The binder covers a mostly helical surface on an ANTAR domain-containing protein from Rhodococcus sp. OK302. Exposed phenylalanine, methionine and valine side chains lie there among charged residues and short stretches of loop.

Target sequence: MFPNHDPIHSSMDTTRSSGSDVVTTARGILATGRGYNQRQAFDELMDVAKRQHVSVVSAARQLIDAVQGTSDYVPTEWVELVHRVHTAP

Starting design, an 89-residue minibinder: MERFIRYLLNLMDEAIENNDLFSSVLNMGGFSEELDRFEREGGELARQFIRAIKEAQRAAERSDISEEEKEEIQDNLYYAFYDFRKELQ

Folding the sequences together gives this model.
């Protein structure tokens, strides 16, 4: 019997940019859903984070969770975007 | 001075777009005197932005920094950049 993880995989579990990966994913969602370039997507993410007084990572995670349907809470700014994603043809 | 600020803002936009914030702030190492001058002469938001850059530079040079600490430093830099850029508009 050998481990479920290859030995090399354990060295890849350490991500220095896990919060950055979340922010990048959220910006991608906004870029696609709003037709934004990356600067516009960042600005909206920061607007929501600042309004809610939370970290950028937290705001990004809220968007991701809302789009995935794993959260009951959807920030006001993203209600119609999330609805479109959930009802897209 | 204004040219240096424009350079900083463009570099930050690119760093965010390319997800390489810590590498980008290390490349500012040759401008330490300009950063120091702006920190002294700038308003409160400029000072906070320069301090956030310097903190990220120190973090990028550390081999023992935790991912949680990196995320906090990155978050602070994103907020300082956003607030400073909004002041200029």
């Amino acid at each position: 019997m050998f481990p479920n993880h290859d030995p090399i995989h354990s060295s890849m579990d350490t991500t220095r940019s896990s919060g950055s990966d979340v922010v990048t994913t959220a910006r991608g969602i906004l870029a696609t859903g709003r037709g934004y370039n990356q600067r516009q997507a960042f600005d909206e993410l920061m607007d929501v984070a600042k309004r809610q007084h939370v970290s950028v990572v937290s705001a990004a995670r809220q968007l991701i969770d809302a789009v995935q349907g794993t959260s009951d809470y959807v920030p006001t700014e993203w209600v119609e975007l999330v609805h479109r994603v959930h009802t897209a043809p | 001075m204004e040219r240096f600020i424009r350079y900083l803002l463009n570099l930050m936009d690119e760093a965010i777009e390319n997800n390489d914030l810590f590498s980008s702030v290390l490349n500012m190492g040759g401008f330490s005197e300009e950063l120091d001058r702006f920190e002294r002469e700038g308003g409160e938001l400029a000072r906070q932005f320069i301090r956030a850059i310097k903190e990220a530079q120190r973090a990028a040079e550390r081999s023992d920094i935790s991912e949680e600490e990196k995320e906090e430093i990155q978050d602070n830099l994103y907020y300082a950049f956003y607030d400073f850029r909004k002041e200029l508009q």

All structures here are computed, and each effect comes from comparing predicted interfaces, with nothing measured.

The binder's helix 5 runs across target Phe42, Met46 and Val56, while helix 1 and the following loop meet target Ser20, Arg27, Gln38 and Arg39. Every substitution is in the binder, and each variant is built on and compared with the best design so far, initially the starting design.

What does Phe81Met do in helix 5, where the original ring rests against target Phe42?

Result: Predicted binding is much weaker, and the variant is dropped. No reliable binding pose emerges. A flexible methionine may be a poor substitute for a flat ring against the target's phenylalanine.

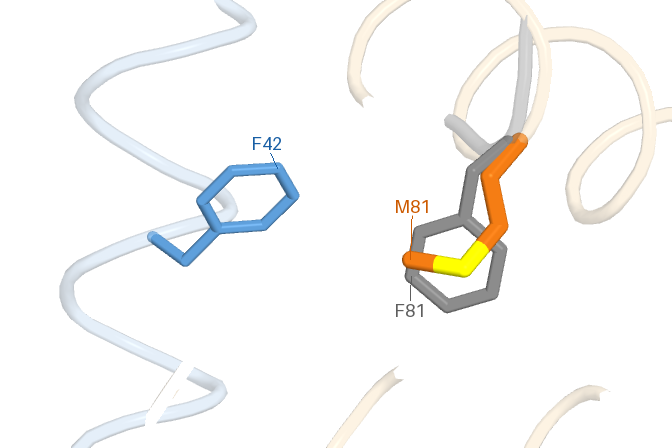
Phe81Met is laid onto the earlier pose beside target Phe42, with the old side chain gray, the new one orange and target residues blue. Throughout, dashed lines are the polar contacts of just the one model drawn; the discussion ignores those that don't recur across predictions.

How does Gln74Leu fare, replacing a helix 5 glutamine that only grazes target Gly19 and Ser20?

Result: It is predicted to boost binding greatly and is carried forward. Leu74 packs against target Ser20. Binder Tyr78 adds contacts with target Val23 and Met46, and binder Glu71 forms a salt bridge with target Arg61. A nonpolar side chain probably seats this part of the helix more snugly.

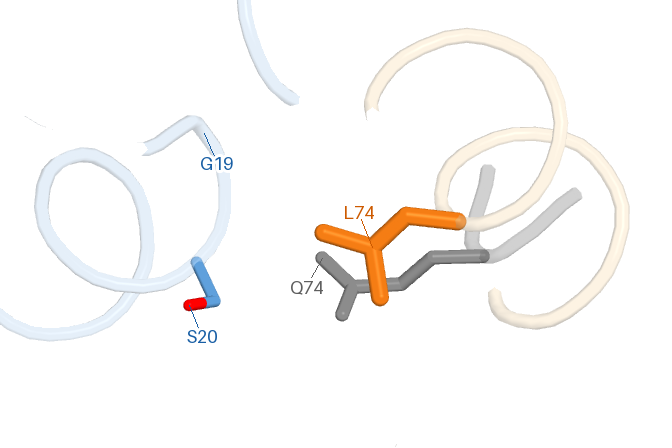
Gln74Leu is shown with target Gly19 and Ser20.

What follows from Arg62Thr + Phe81Tyr? Arg62 is in a loop with no lasting target contact, and Phe81 meets target Phe42.

Result: This variant is predicted to bind better and becomes the best design so far. Tyr81 preserves the ring contact, while Thr62 makes no persistent contact. Binder Lys86 gains a salt bridge to target Asp43, and binder Tyr78 leaves target Met46. The gain cannot be assigned to either substitution alone.

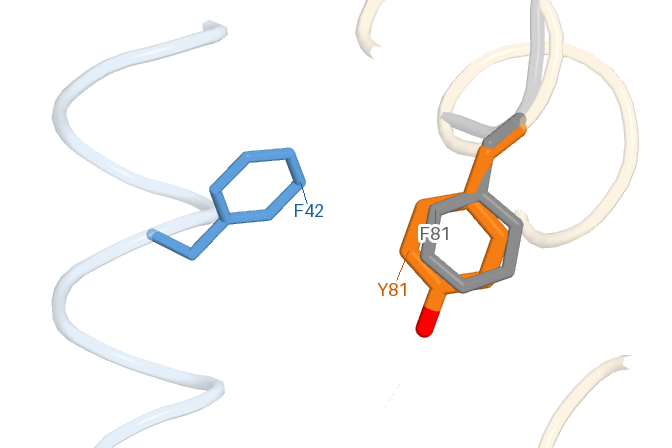
Phe81Tyr is shown with target Phe42.

What about Ile16Tyr + Tyr81Val? Both original side chains touch target Phe42. Ile16, in helix 1, also packs against target Arg27 and hydrogen-bonds to it through the backbone.

Result: The predicted effect is strongly negative, with no dependable pose, so neither is kept. Tyrosine may crowd position 16, or valine may fall short of target Phe42.

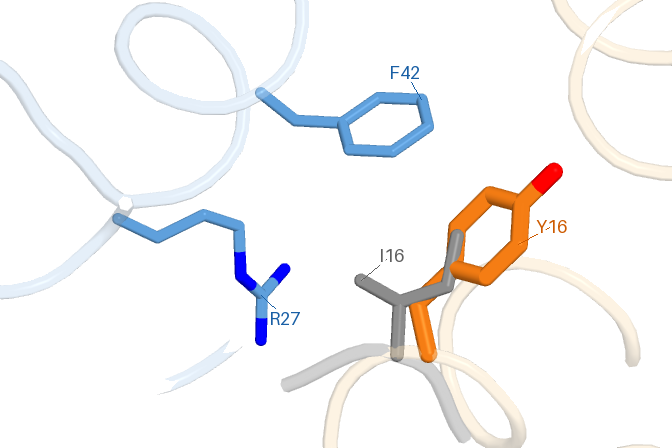
Ile16Tyr is shown with target Arg27 and Phe42.

How does Tyr79Phe + Asp83Pro affect helix 5? Tyr79 lies against target Met46, Ala49, Lys50 and Val56, hydrogen-bonding to the backbone of target Ala49, Lys50 and Val54. Asp83 forms a salt bridge with target Lys50.

Result: The pair is predicted to be very harmful and is discarded. The model finds no convincing pose. Phenylalanine lacks the hydrogen-bonding hydroxyl, while proline removes a charge and tends to disrupt helices, so either could be responsible.

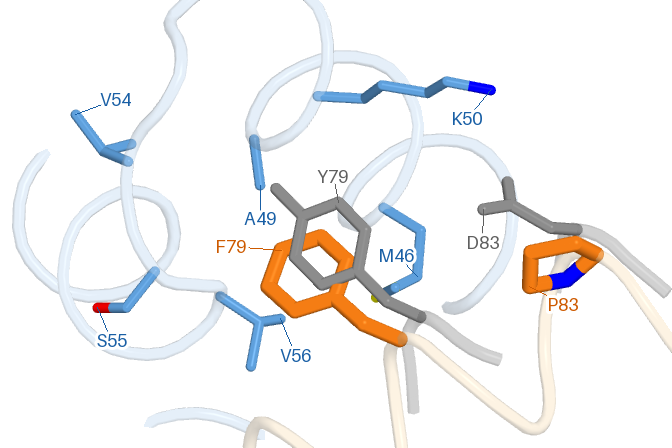
Tyr79Phe + Asp83Pro is shown with target Met46, Ala49, Lys50 and Val54 to Val56.

What happens with Asp13Arg, a charge reversal in helix 1 where the aspartate now only brushes target Arg39?

Result: It is predicted to be harmless but brings no clear gain, and is not adopted. Arg13 has no stable target contact, and binder Tyr78 regains target Met46. The aspartate's marginal contact apparently contributes little.

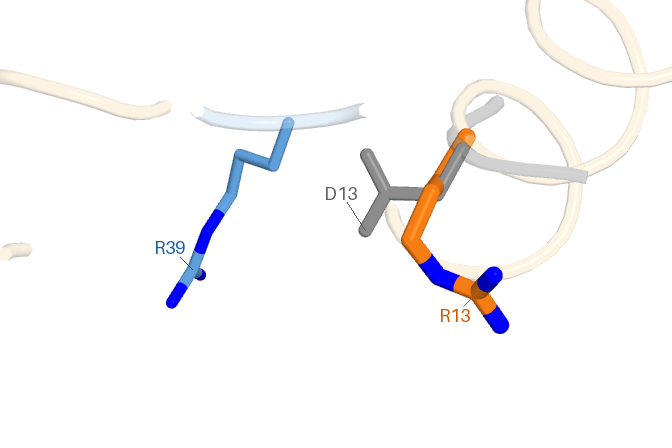
Asp13Arg is shown with target Arg39.

What does Asp75Thr + Tyr81Lys bring? Asp75, in helix 5, touches target Ser55 and hydrogen-bonds to the backbone of target Val56. Tyr81 rests on target Phe42.

Result: The variant is predicted to bind far worse and is set aside, with its pose uncertain. Threonine may miss the backbone hydrogen bond, and lysine puts a charge where a ring met a nonpolar partner.

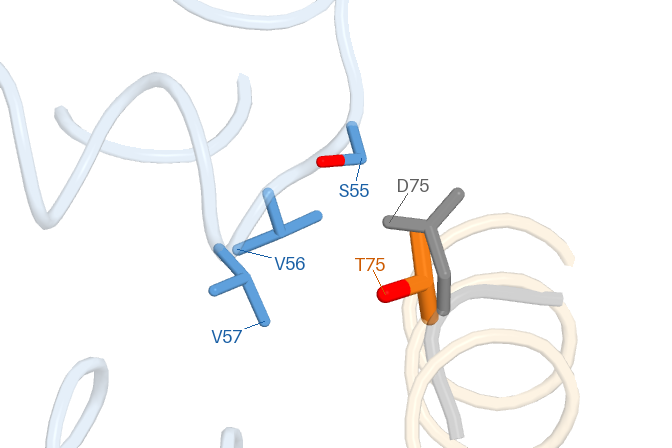
Asp75Thr is laid onto the earlier pose beside target Ser55, Val56 and Val57.

How does Glu17Ala + Lys86Phe fare? Glu17 in helix 1 leans on target Gln38, and Lys86 in helix 5 pairs with target Asp43.

Result: Together they are predicted to diminish binding sharply, and both are rejected. No trustworthy pose is available to inspect. Alanine offers less reach and phenylalanine cannot form a salt bridge, but their effects are not separated.

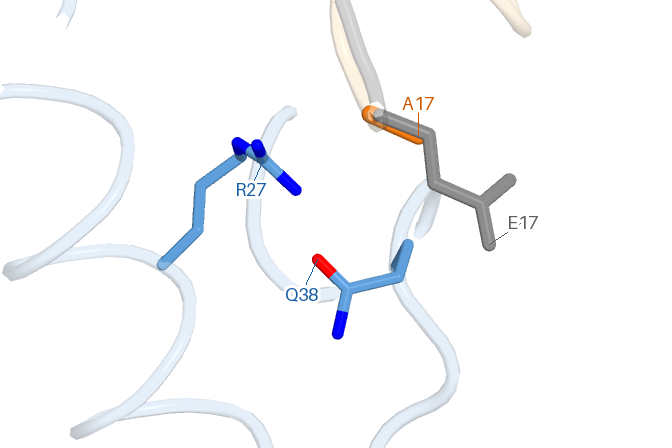
Glu17Ala is laid onto the earlier pose beside target Arg27 and Gln38.

What comes of Asn19Pro + Asp75Asn? The binder's loop residue Asn19 hydrogen-bonds to target Ser20 and Asp21, while Asp75 contacts target Ser55 and the Val56 backbone.

Result: Predicted binding is weaker, so the pair is dropped. Pro19 only skims target Ser20 and Thr24. Asn75 keeps the backbone hydrogen bond and packs against target Val56, which binder Tyr79 stops touching. The loop's lost hydrogen bonds are a plausible cause.

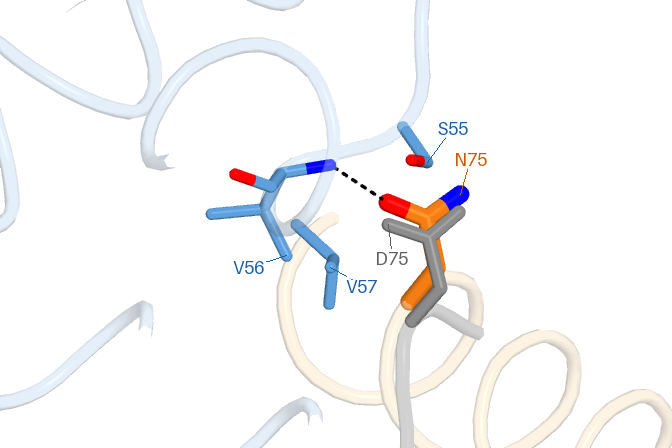
Asp75Asn is shown with target Ser55, Val56 and Val57.

What does Ile16Leu do, rearranging a side chain that touches target Arg27 and Phe42?

Result: It is predicted to be harmful, and isoleucine stays. Leu16 retains the backbone hydrogen bond and the target Phe42 contact, but no longer packs against target Arg27. Shape seems to matter here even when size is unchanged.

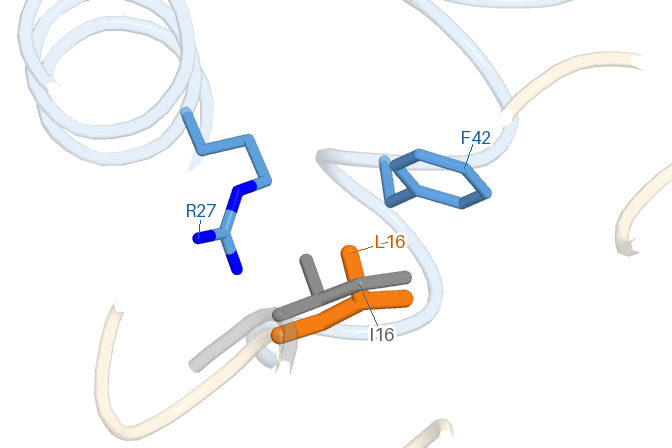
Ile16Leu is shown with target Arg27 and Phe42.

What about Tyr82Arg + Asp83Glu in helix 5? Tyr82 spans target Phe42, Asp43, Met46 and Lys50 and hydrogen-bonds to target Asp47. Asp83 pairs with target Lys50.

Result: Predicted binding is far weaker, no credible pose appears, and the variant is discarded. Glutamate preserves the charge, so losing tyrosine's broad ring is the likelier explanation, though neither change is tested alone.

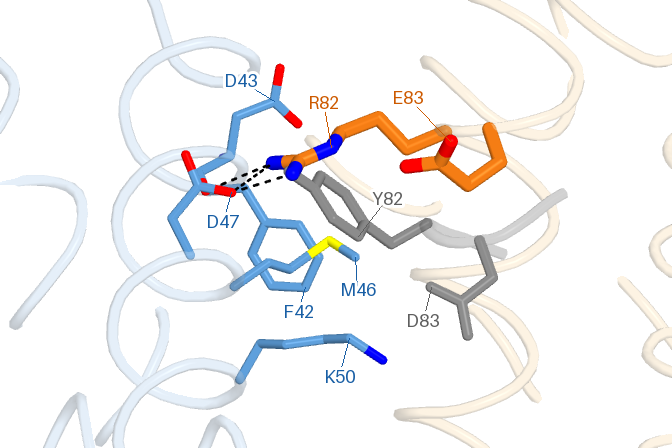
Tyr82Arg + Asp83Glu is shown with target Phe42, Asp43, Met46, Asp47 and Lys50.

How does Asp75Leu + Tyr79Met turn out? Asp75 hydrogen-bonds to the target backbone at Val56, and Tyr79 does so at Ala49, Lys50 and Val54.

Result: The predicted effect is severely negative, and neither is retained. The model cannot place the binder with confidence. Both replacements are nonpolar, which probably leaves those target backbone groups without partners.

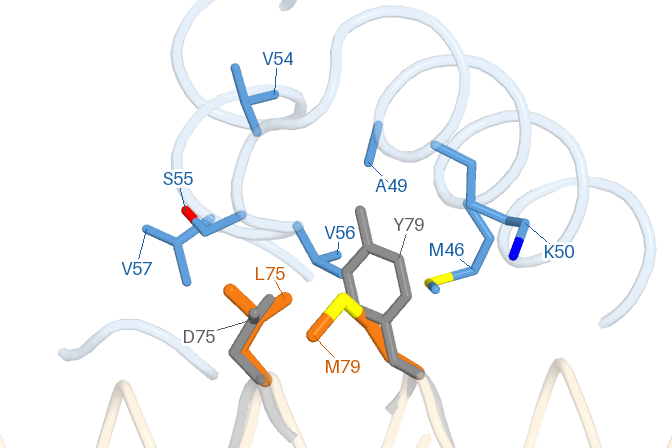
Asp75Leu + Tyr79Met is laid onto the earlier pose beside target Met46, Ala49, Lys50 and Val54 to Val57.

What follows from Leu74Ile + Tyr81Phe? Leu74 currently covers target Gly19 and Ser20, and Tyr81 meets target Phe42.

Result: This variant is predicted to bind worse and is left behind. Ile74 touches only target Ser20, while Phe81 keeps the ring contact. Among other shifts, binder Lys86 loses its salt bridge to target Asp43. Either isoleucine's shorter reach or the missing tyrosine hydroxyl could contribute.

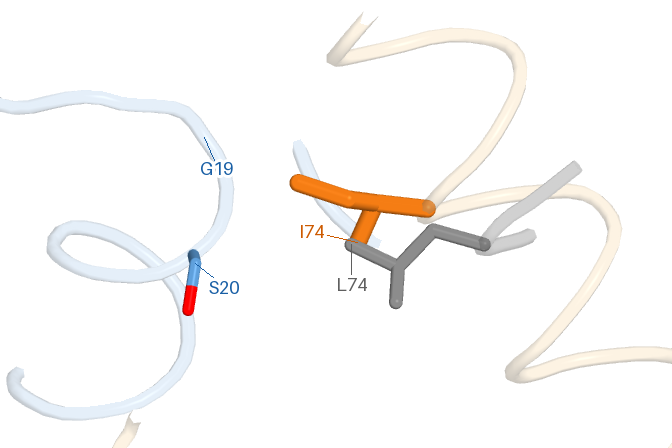
Leu74Ile is shown with target Gly19 and Ser20.

What does Asp75Asn do by itself, where aspartate contacts target Ser55 and the Val56 backbone?

Result: Predicted binding is essentially unchanged, and aspartate stays. Asn75 makes the same contacts, suggesting that the hydrogen bond needs no negative charge. This also points to Asn19Pro as the main problem in the earlier pair.

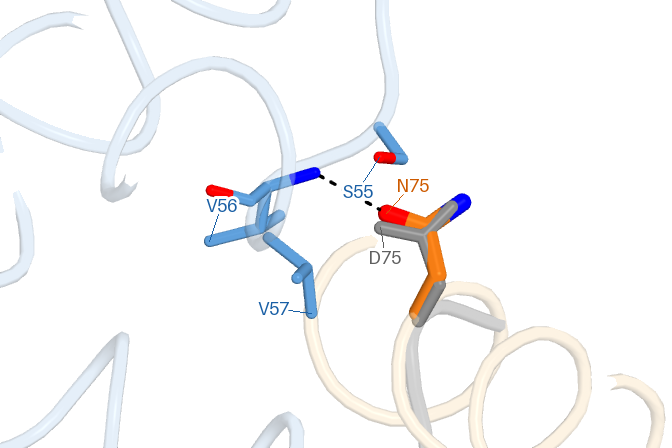
Asp75Asn is shown on its own with target Ser55, Val56 and Val57.

How does Asn19Ser fare, replacing the loop residue that hydrogen-bonds to target Ser20 and Asp21?

Result: It is predicted to diminish binding and is not kept. Ser19 bonds to target Thr24 instead, and binder Glu71 loses touch with target Gly19. Serine, like proline, apparently cannot reproduce the bonds made by asparagine's amide.

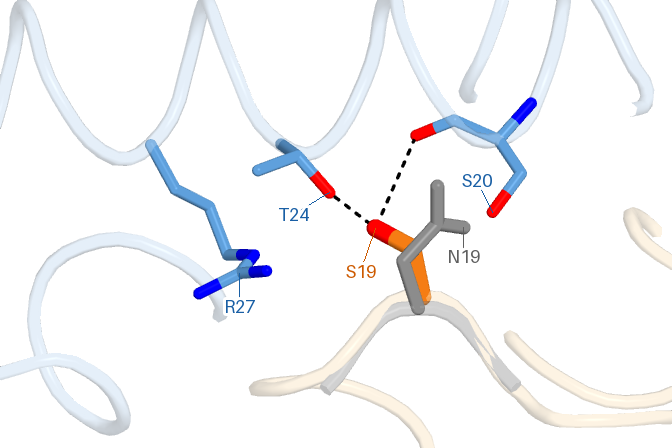
Asn19Ser is shown with target Ser20, Thr24 and Arg27, with the old binder laid onto the new pose.

What happens with Glu71Asp + Leu74Met in helix 5? Both original residues touch target Gly19, and Leu74 also reaches target Ser20.

Result: The pair is predicted to be helpful and gives the new best design so far. Asp71 hydrogen-bonds to the backbone of target Gly19, and Met74 maintains leucine's contacts. Binder Tyr78 trades target Val23 and Val56 for Met46, while packing on target Val56 passes from binder Tyr79 to Asp75. The new hydrogen bond may help, but neither substitution is isolated.

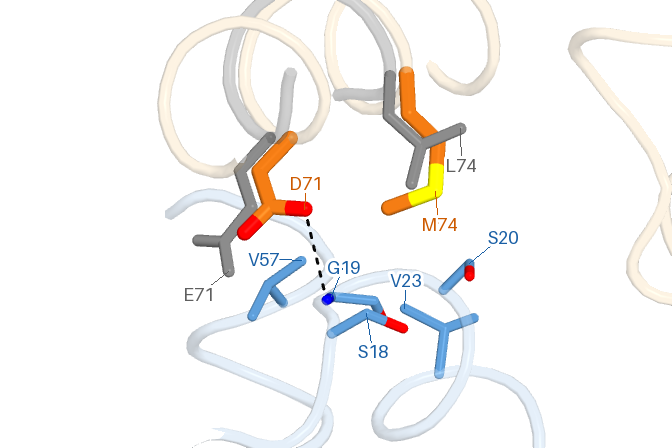
Glu71Asp + Leu74Met is shown with target Ser18, Gly19, Ser20, Val23 and Val57.

What does Ile16Thr + Asp36Ala bring? Ile16 packs against target Arg27 and Phe42, whereas Asp36 in helix 3 has no regular target contact.

Result: Predicted binding is much weaker, and both are dropped. Thr16 holds the backbone hydrogen bond but loses the packing, and Ala36 makes no lasting contact. The smaller, more polar threonine is the likely cause, although an indirect effect of Ala36 remains possible.

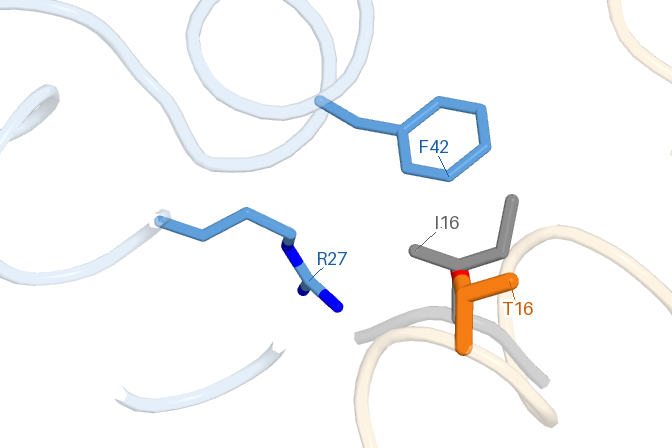
Ile16Thr is shown with target Arg27 and Phe42.

What about Ile16Thr + Tyr79Met? Ile16 touches target Arg27 and Phe42, while Tyr79 combines packing on target Met46, Ala49 and Lys50 with hydrogen bonds to the target backbone.

Result: This variant is predicted to bind far worse and is not adopted. Thr16 touches target Phe42 but loses its packing on Arg27. Met79 preserves tyrosine's packing but none of its hydrogen bonds. Both losses may contribute.

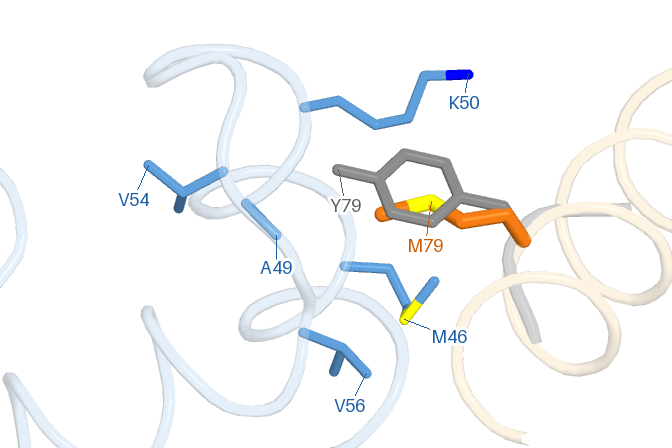
Tyr79Met is shown with target Met46, Ala49, Lys50, Val54 and Val56.

The best design overall carries Arg62Thr + Glu71Asp + Gln74Met + Phe81Tyr. It has a confidently modelled interface and is predicted to bind far better than the starting design.

Final sequence: MERFIRYLLNLMDEAIENNDLFSSVLNMGGFSEELDRFEREGGELARQFIRAIKEAQRAAETSDISEEEKDEIMDNLYYAYYDFRKELQ

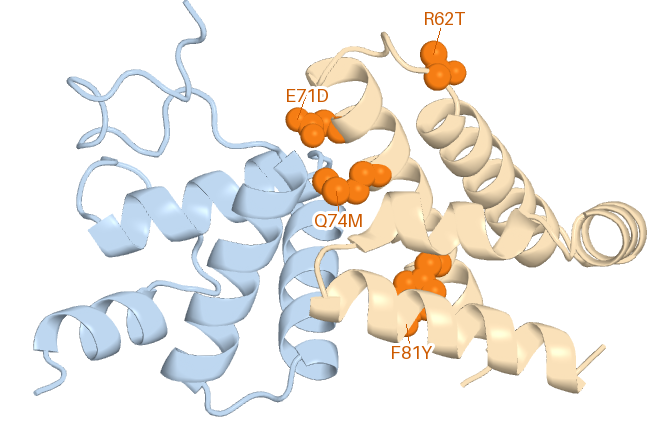
The final complex shows the target in pale blue and the binder in pale orange, with side chains that differ from the start as orange spheres.

For this target, the predictions favor aromatic residues along binder helix 5. Tyr78, Tyr81 and Tyr82 cover the patch around target Phe42 and Met46, while Tyr79 also hydrogen-bonds to the target backbone. Support is most direct for a ring at position 81, since positions 79 and 82 change only in pairs and position 78 is untested.

Near target Gly19 and Ser20, they favor leucine or methionine at binder position 74, the latter together with Asp71. Binder position 75 suits aspartate or asparagine, bonding to the backbone of target Val56. Isoleucine is preferred at binder position 16, against target Arg27 and Phe42, and asparagine at binder position 19, beside target Ser20 and Asp21. Binder Asp83 and Lys86 complement target Lys50 and Asp43, though their separate value is unknown, and binder position 13 tolerates a charge reversal.

The predictions argue against removing the interface rings, reshaping or shrinking binder Ile16, and giving up the hydrogen bonds of binder positions 19, 75 and 79.